# Point mutations in a minibinder against a chaperone DnaJ C-terminal domain-containing protein

Target sequence: MKFQAKVHTPMYDHNDKKYIRLVIPENCVQIIQRMHINKTHLIQNERVDNPLDGHILTVKVPFRYRRVMCEVRGRPMQSLIKDDEVEVTADFKGVWNVGGYSGYSWVLLSASCNS

Starting binder sequence: NVMTEEEFEEEVLRKSRRLRRRAQRALERVAKAGGGSAAASRRQNAILRFFVRKIRRLRRRLRRRRERAKAQ

In silico complex, binder last:
């Protein structure tokens, strides 16, 4: 899924993984909600971590060996700050069920950081 | 006679169709009323939690039906 976004939260660490939070267009919100609903039958736990908070999508950034492992064009992901514009391609990985929690997972496939 | 996990999940998906459509419409109404606020976010999450509870109840009901069928 490819879209224009604005950085809400610069790349950060959580549980030894890297994430970024992006303000996404309204039409993308509706598409993502449909994708989540169509996989909700796989949710096993009552506690659900929803990566979509209003228009803000939390996306996992593949990061290994101290570097971003997905394709990045233009400026480095590490240089992005709040309100920077970015074009991203993100992949919906589906539902996860771990440790009494469930959720939806989005992973960054590529980014174009031209500003 | 024993249903695989994949067959069970497909049945849950099929039997949840009406619930899924209702959840989608409710989420669309929240978006149309003005997205991006903390209140809209809370409503969005409340809808999802309600739908999750209904799906988990459906799953339990279908499991009980499957267990009764095995006992015959």
């Amino acid at each position: 899924m490819k879209f224009q976004a604005k950085v809400h939260t610069p790349m950060y660490d959580h549980n030894d993984k890297k994430y970024i939070r992006l303000v996404i267009p309204e039409n993308c919100v509706q598409i993502i909600q449909r994708m989540h609903i169509n996989k909700t039958h796989l949710i096993q736990n009552e506690r659900v971590d929803n990566p979509l908070d209003g228009h803000i999508l939390t996306v996992k950034v593949p990061f290994r060996y101290r570097r971003v492992m997905c394709e990045v064009r233009g400026r480095p992901m590490q240089s992005l700050i709040k309100d920077d514009e970015v074009e991203v391609t993100a992949d919906f990985k589906g539902v996860w069920n771990v440790g009494g929690y469930s959720g939806y997972s989005w992973v960054l496939l590529s980014a174009s950081c031209n500003s | 006679n024993v249903m695989t996990e994949e067959e069970f999940e497909e049945e849950v998906l099929r039997k949840s169709r009406r619930l899924r459509r209702r959840a989608q419409r409710a989420l669309e109404r929240v978006a149309k009323a003005g997205g991006g606020s903390a209140a809209a976010s809370r409503r969005q999450n409340a809808i999802l939690r309600f739908f999750v509870r209904k799906i988990r109840r459906l799953r339990r009901r279908l499991r009980r039906r499957r267990e009764r069928a095995k006992a015959q």

The site on this chaperone DnaJ C-terminal domain-containing protein comprised a helical stretch from E26 to L42, the following loop from I43 to H55, and the strand residue Y104. The 72-residue binder faced it with two helices joined by a loop. All structures and effects on binding described here were predicted by a model, so they are plausible estimates rather than measurements.

Each trial made one mutation in the binder and was compared with the parent sequence, meaning the best design up to that point.

## Trial 1: R20→I

R20, in binder helix 1, lay against target I37 and hydrogen-bonded to target N38. The predicted effect of isoleucine was negative. I20 only grazed the target, and binder F51 lost contact with target I37 and T40. The short, nonpolar side chain probably lacked both the reach and the hydrogen bonding of arginine.

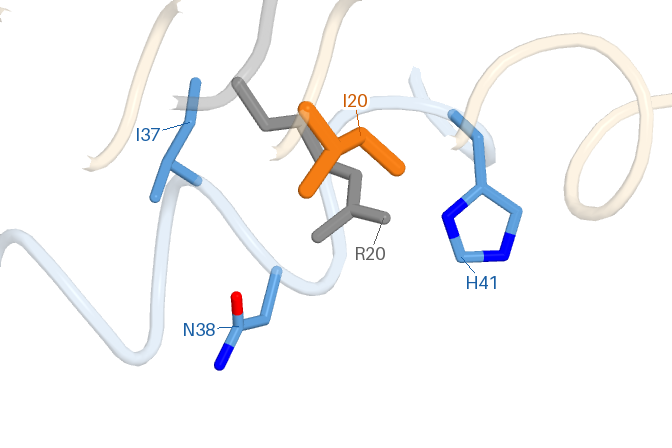
R20→I is shown with the old side chain in gray, the new one in orange, and target I37, N38 and H41 in blue. In every panel, a dashed line is a polar contact in that particular model; only those that persist from model to model count as bonds in the text.

## Trial 2: Q24→H

Q24, in binder helix 1, rested on target R34. Histidine left the prediction essentially unchanged and was not kept. H24 touched target R34 and I37 and hydrogen-bonded to N38, but binder Q44 lost its bond to the target G54 backbone, perhaps offsetting these additions.

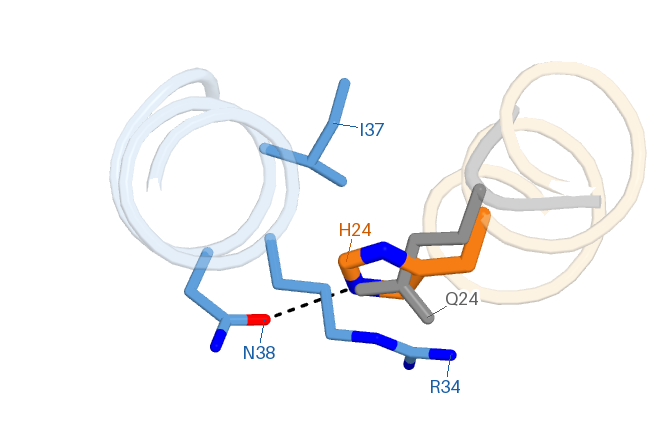
Q24→H is shown with target R34, I37 and N38.

## Trial 3: L27→I

L27, in binder helix 1, contacted target Q33 and I37. Isoleucine brought a predicted loss. It kept both partners, but hydrogen bonds rearranged nearby, binder R20 came off target I37, and binder L48 came off target N50. Branching closer to the backbone may have shifted how the helices sat.

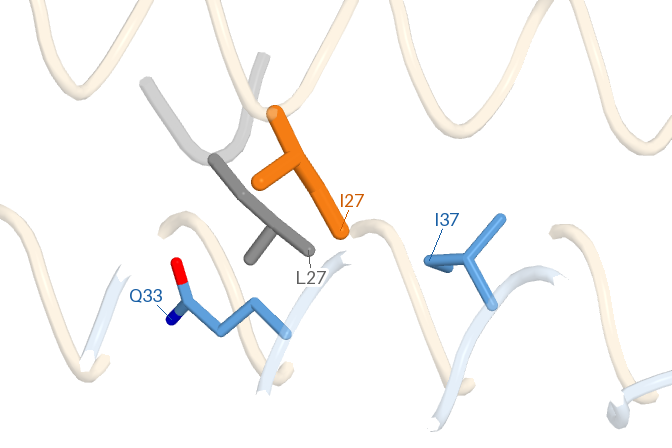
L27→I is shown with target Q33 and I37.

## Trial 4: I55→Q

I55, in binder helix 2, leaned on target H41. With glutamine, the modelled interface deteriorated. Q55 touched target T40 as well as H41, while the bond from binder Q44 to target G54 disappeared. A polar amide may be more costly to bury here than a hydrocarbon.

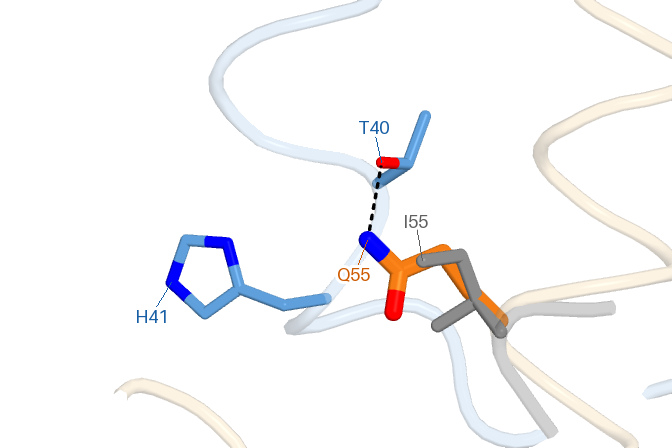
I55→Q is shown with target T40 and H41.

## Trial 5: Q44→H

Binder Q44, in helix 2, hydrogen-bonded to the backbone of target G54. Histidine had a negative predicted effect. H44 lost that bond and merely brushed target N50, from which binder L48 also separated. Although binder S41 picked up a bond to G54, the rigid ring seemed to fit this loop less well than flexible glutamine.

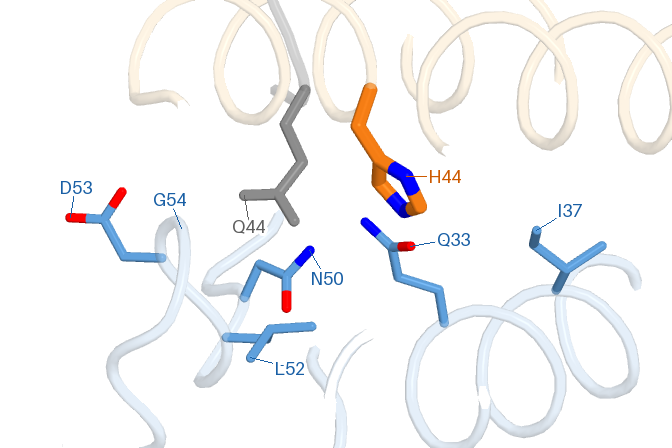
Binder Q44→H is shown with target Q33, I37, N50, L52, D53 and G54.

## Trial 6: L13→Y

L13, in binder helix 1, sat against target H41. Tyrosine produced a large predicted gain, and this variant became the parent sequence. Y13 retained H41 and also reached target N38. The longer aromatic side chain probably covered more of the target helix, with a flat face suited to both histidine and an amide.

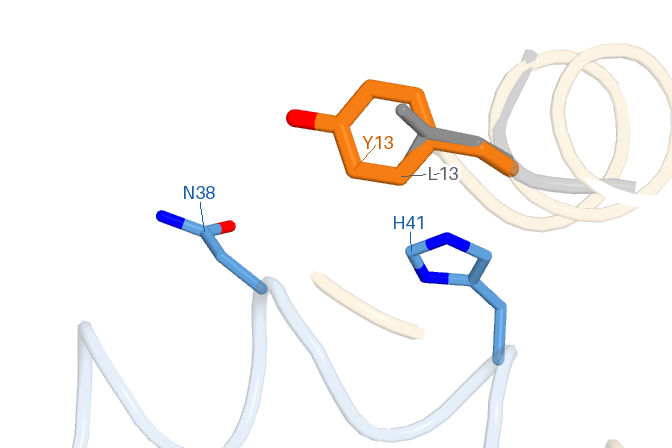
L13→Y is shown with target N38 and H41.

## Trial 7: E9→D

E9, in binder helix 1, contacted target L42. The modelled interface improved with aspartate, which was carried forward. D9 touched the same residue, so the contacts did not explain the gain. A shorter side chain may simply have been easier to accommodate.

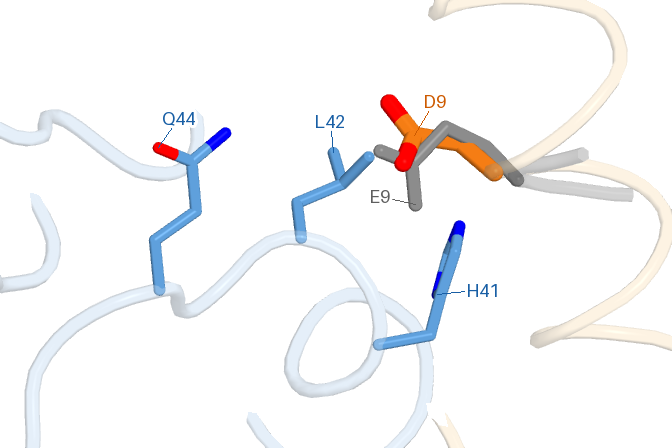
E9→D is shown with target H41, L42 and Q44.

## Trial 8: Q24→R

In the updated parent sequence, binder Q24 lay against target I37. Arginine was neutral in the prediction and was not adopted. R24 contacted target R34 instead, apparently an even exchange.

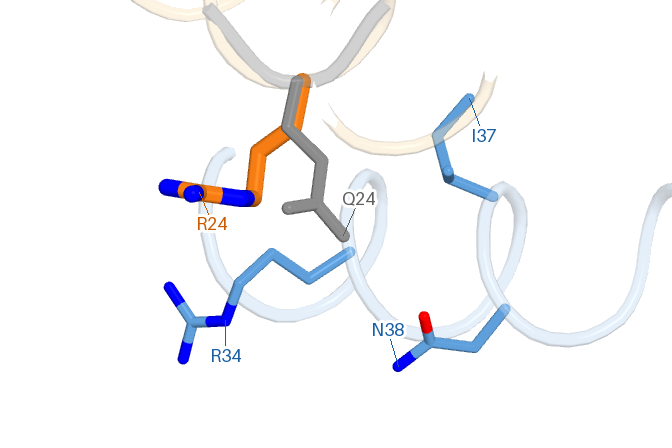
Q24→R is shown with target R34, I37 and N38.

## Trial 9: F51→Y

F51, in binder helix 2, covered target I37 and T40. Tyrosine made no appreciable predicted difference, so phenylalanine stayed. Y51 held the same partners, and binder L48 gained contact with target Y104. The added hydroxyl seemed tolerated but of little use.

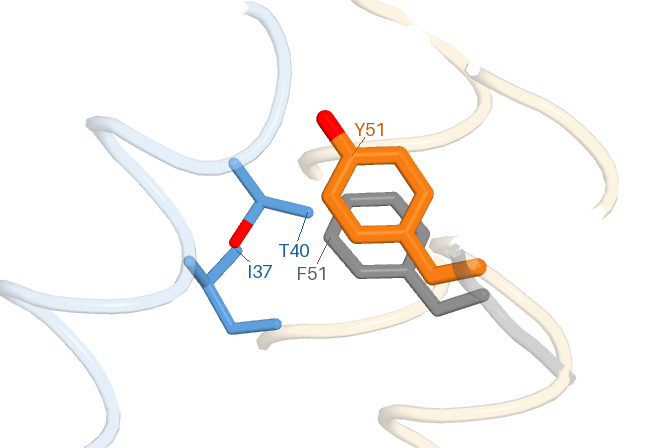
F51→Y is shown with target I37 and T40.

## Trial 10: D9→N

Binder D9 rested on target L42. With its uncharged counterpart, asparagine, the modelled interface held steady, and D9 was retained. N9 still touched L42, suggesting that length mattered more than charge here.

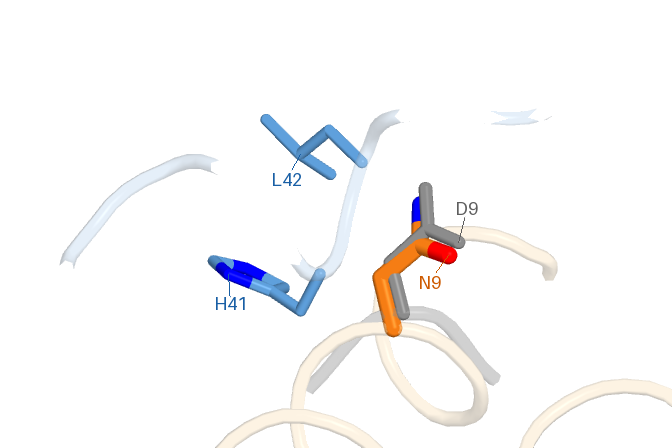
D9→N is shown with target H41 and L42.

## Trial 11: L48→F

L48, in binder helix 2, touched target N50. Phenylalanine gave a predicted gain and entered the parent sequence. F48 settled against target H36, I37 and Y104. Binder R56 gained contact with target I43 but lost its bond to the target Q44 backbone, and binder V52 left target V48. The larger ring probably filled an aromatic and hydrophobic patch well enough to outweigh those losses.

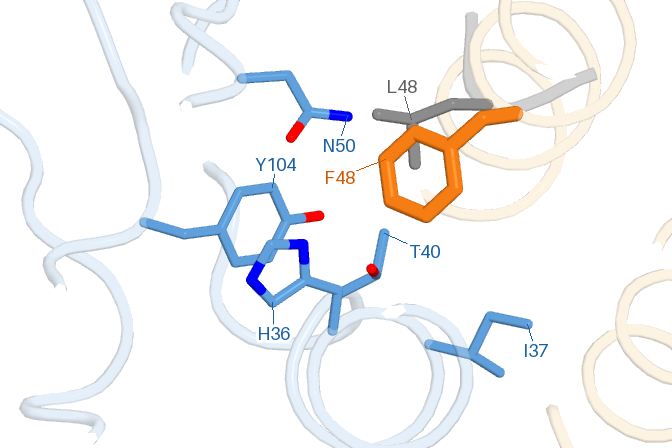
L48→F is shown with target H36, I37, T40, N50 and Y104.

## Trial 12: R20→T

Binder R20 still contacted target I37 and hydrogen-bonded to N38. Threonine led to a predicted loss. T20 kept I37, but the hydrogen bond vanished, and binder Y13 also lost N38. Like isoleucine, threonine was presumably too short, despite being polar.

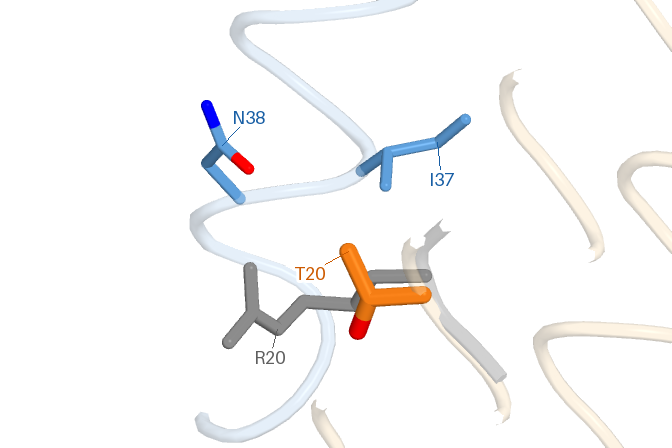
R20→T is shown with target I37 and N38.

## Trial 13: E10→Q

E10, in binder helix 1, had no persistent target contact. The predicted effect of glutamine was neutral, and the parent sequence stood. Q10 also stayed clear of the target, which probably explains why removing the charge mattered little.

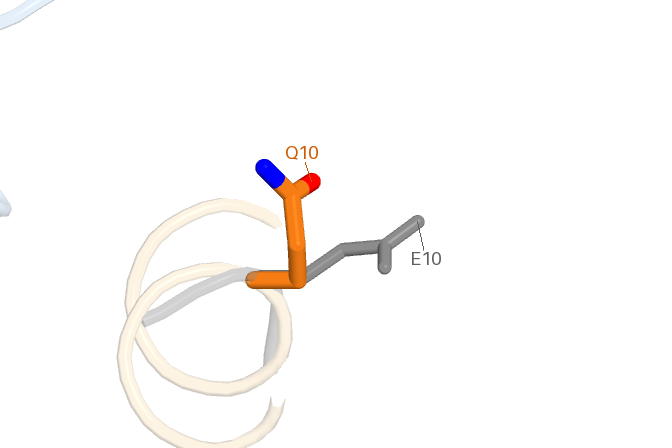
E10→Q is shown with no target residue near enough to draw.

## Trial 14: E28→A

E28, in binder helix 1, formed a salt bridge with target R34. Alanine yielded neither a predicted gain nor a loss and was not kept. A28 made no lasting target contact. The bridge apparently contributed little, as is common when water competes for charged groups.

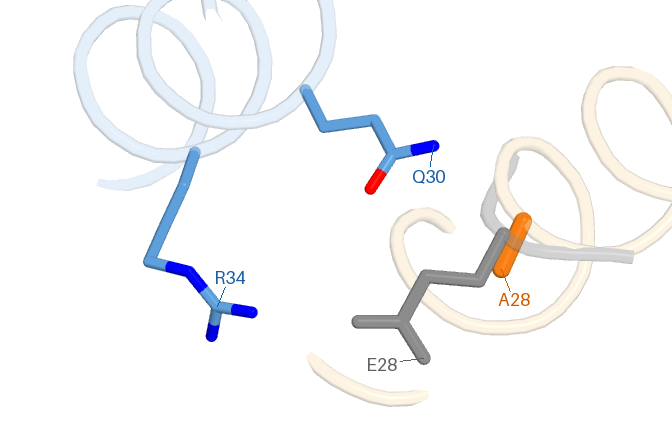
E28→A is shown with target Q30 and R34.

## Trial 15: D9→N

Binder D9, still against target L42, was again replaced by asparagine, now with F48 present. The prediction was once more unchanged, and D9 remained. N9 preserved the L42 contact, supporting the inference that the charge was dispensable.

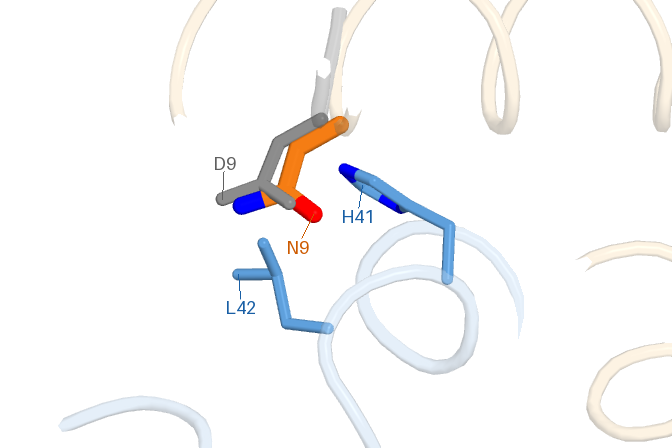
D9→N is shown with target H41 and L42.

## Trial 16: F51→H

Binder F51 lay across target I37 and T40. The modelled interface was comparable with histidine, which was not adopted. H51 kept both partners and hydrogen-bonded to T40. Among other shifts, binder Y13 lost target N38 and binder F48 traded target H36 for T40, possibly cancelling any benefit.

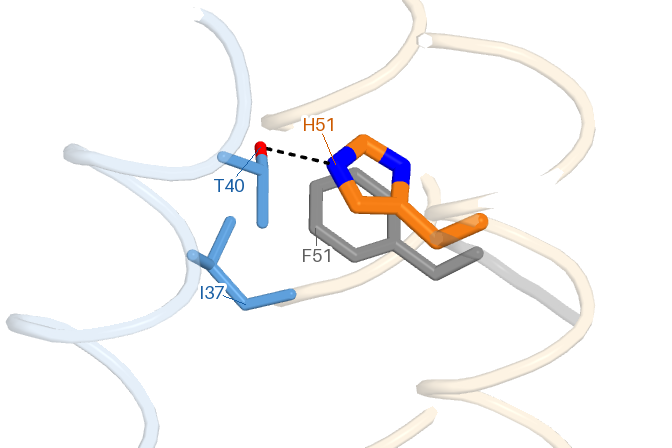
F51→H is shown with target I37 and T40.

## Trial 17: R56→H

R56, in binder helix 2, ran along target I43, N45 and E46 and hydrogen-bonded to the target N45 backbone. Histidine had a neutral predicted effect, so arginine stayed. H56 touched target N45 and E46 and bonded to the target Q44 backbone, suggesting that this loop accepted either donor.

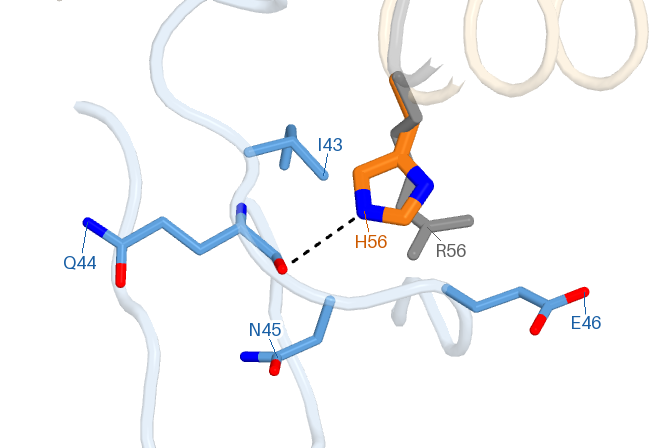
R56→H is shown with target I43, Q44, N45 and E46.

## Trial 18: G35→Q

G35, in the binder loop, only skimmed target E26 and H55. Glutamine left the modelled interface about level and was not retained. Q35 found no stable partner, and probably faced the solvent.

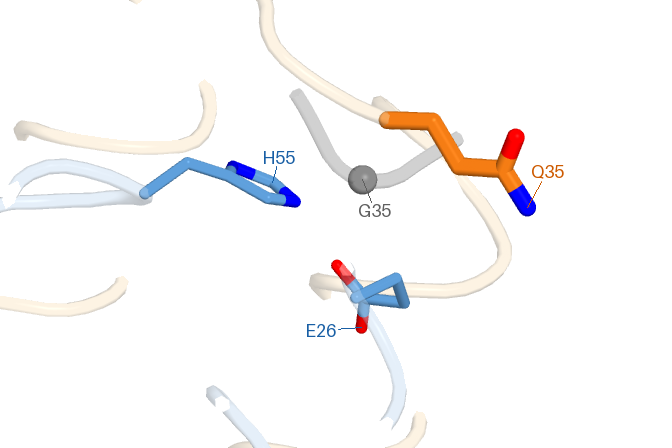
G35→Q is shown with target E26 and H55.

## Resulting design and target preferences

Best binder sequence: NVMTEEEFDEEVYRKSRRLRRRAQRALERVAKAGGGSAAASRRQNAIFRFFVRKIRRLRRRLRRRRERAKAQ

This design combined E9→D, L13→Y and L48→F. It showed a large predicted gain over the start, and its interface was modelled with confidence.

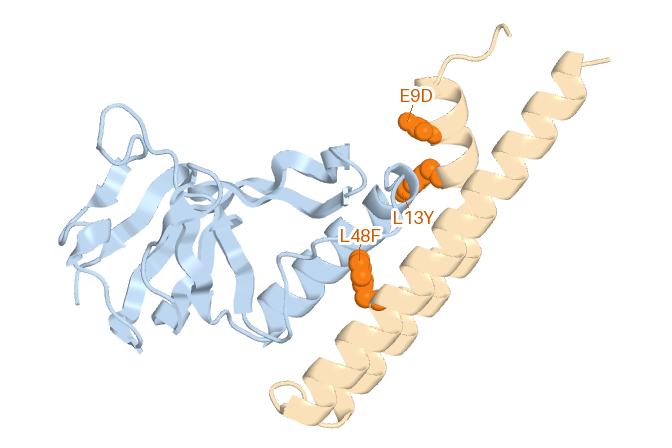
The whole complex is shown with the target in pale blue, the binder in pale orange, and the side chains from E9→D, L13→Y and L48→F as orange spheres.

The predictions favored aromatic side chains at two binder positions: tyrosine at 13, against target N38 and H41, and phenylalanine at 48, against target H36, I37 and Y104. They also favored a long hydrogen-bond donor, arginine, at 20 to reach target N38, and a short aspartate or asparagine at 9 beside target L42. Binder position 51 accepted each ring tried over target I37 and T40, while positions 10, 24, 28, 35 and 56 tolerated their mutations without predicted benefit.

The predictions argued against shortening binder R20, or replacing L27 with isoleucine, Q44 with histidine or I55 with glutamine. An added hydrogen bond did not by itself ensure a predicted gain. Overall, the models favored broader aromatic packing along the target helix, with the bond to target N38 preserved.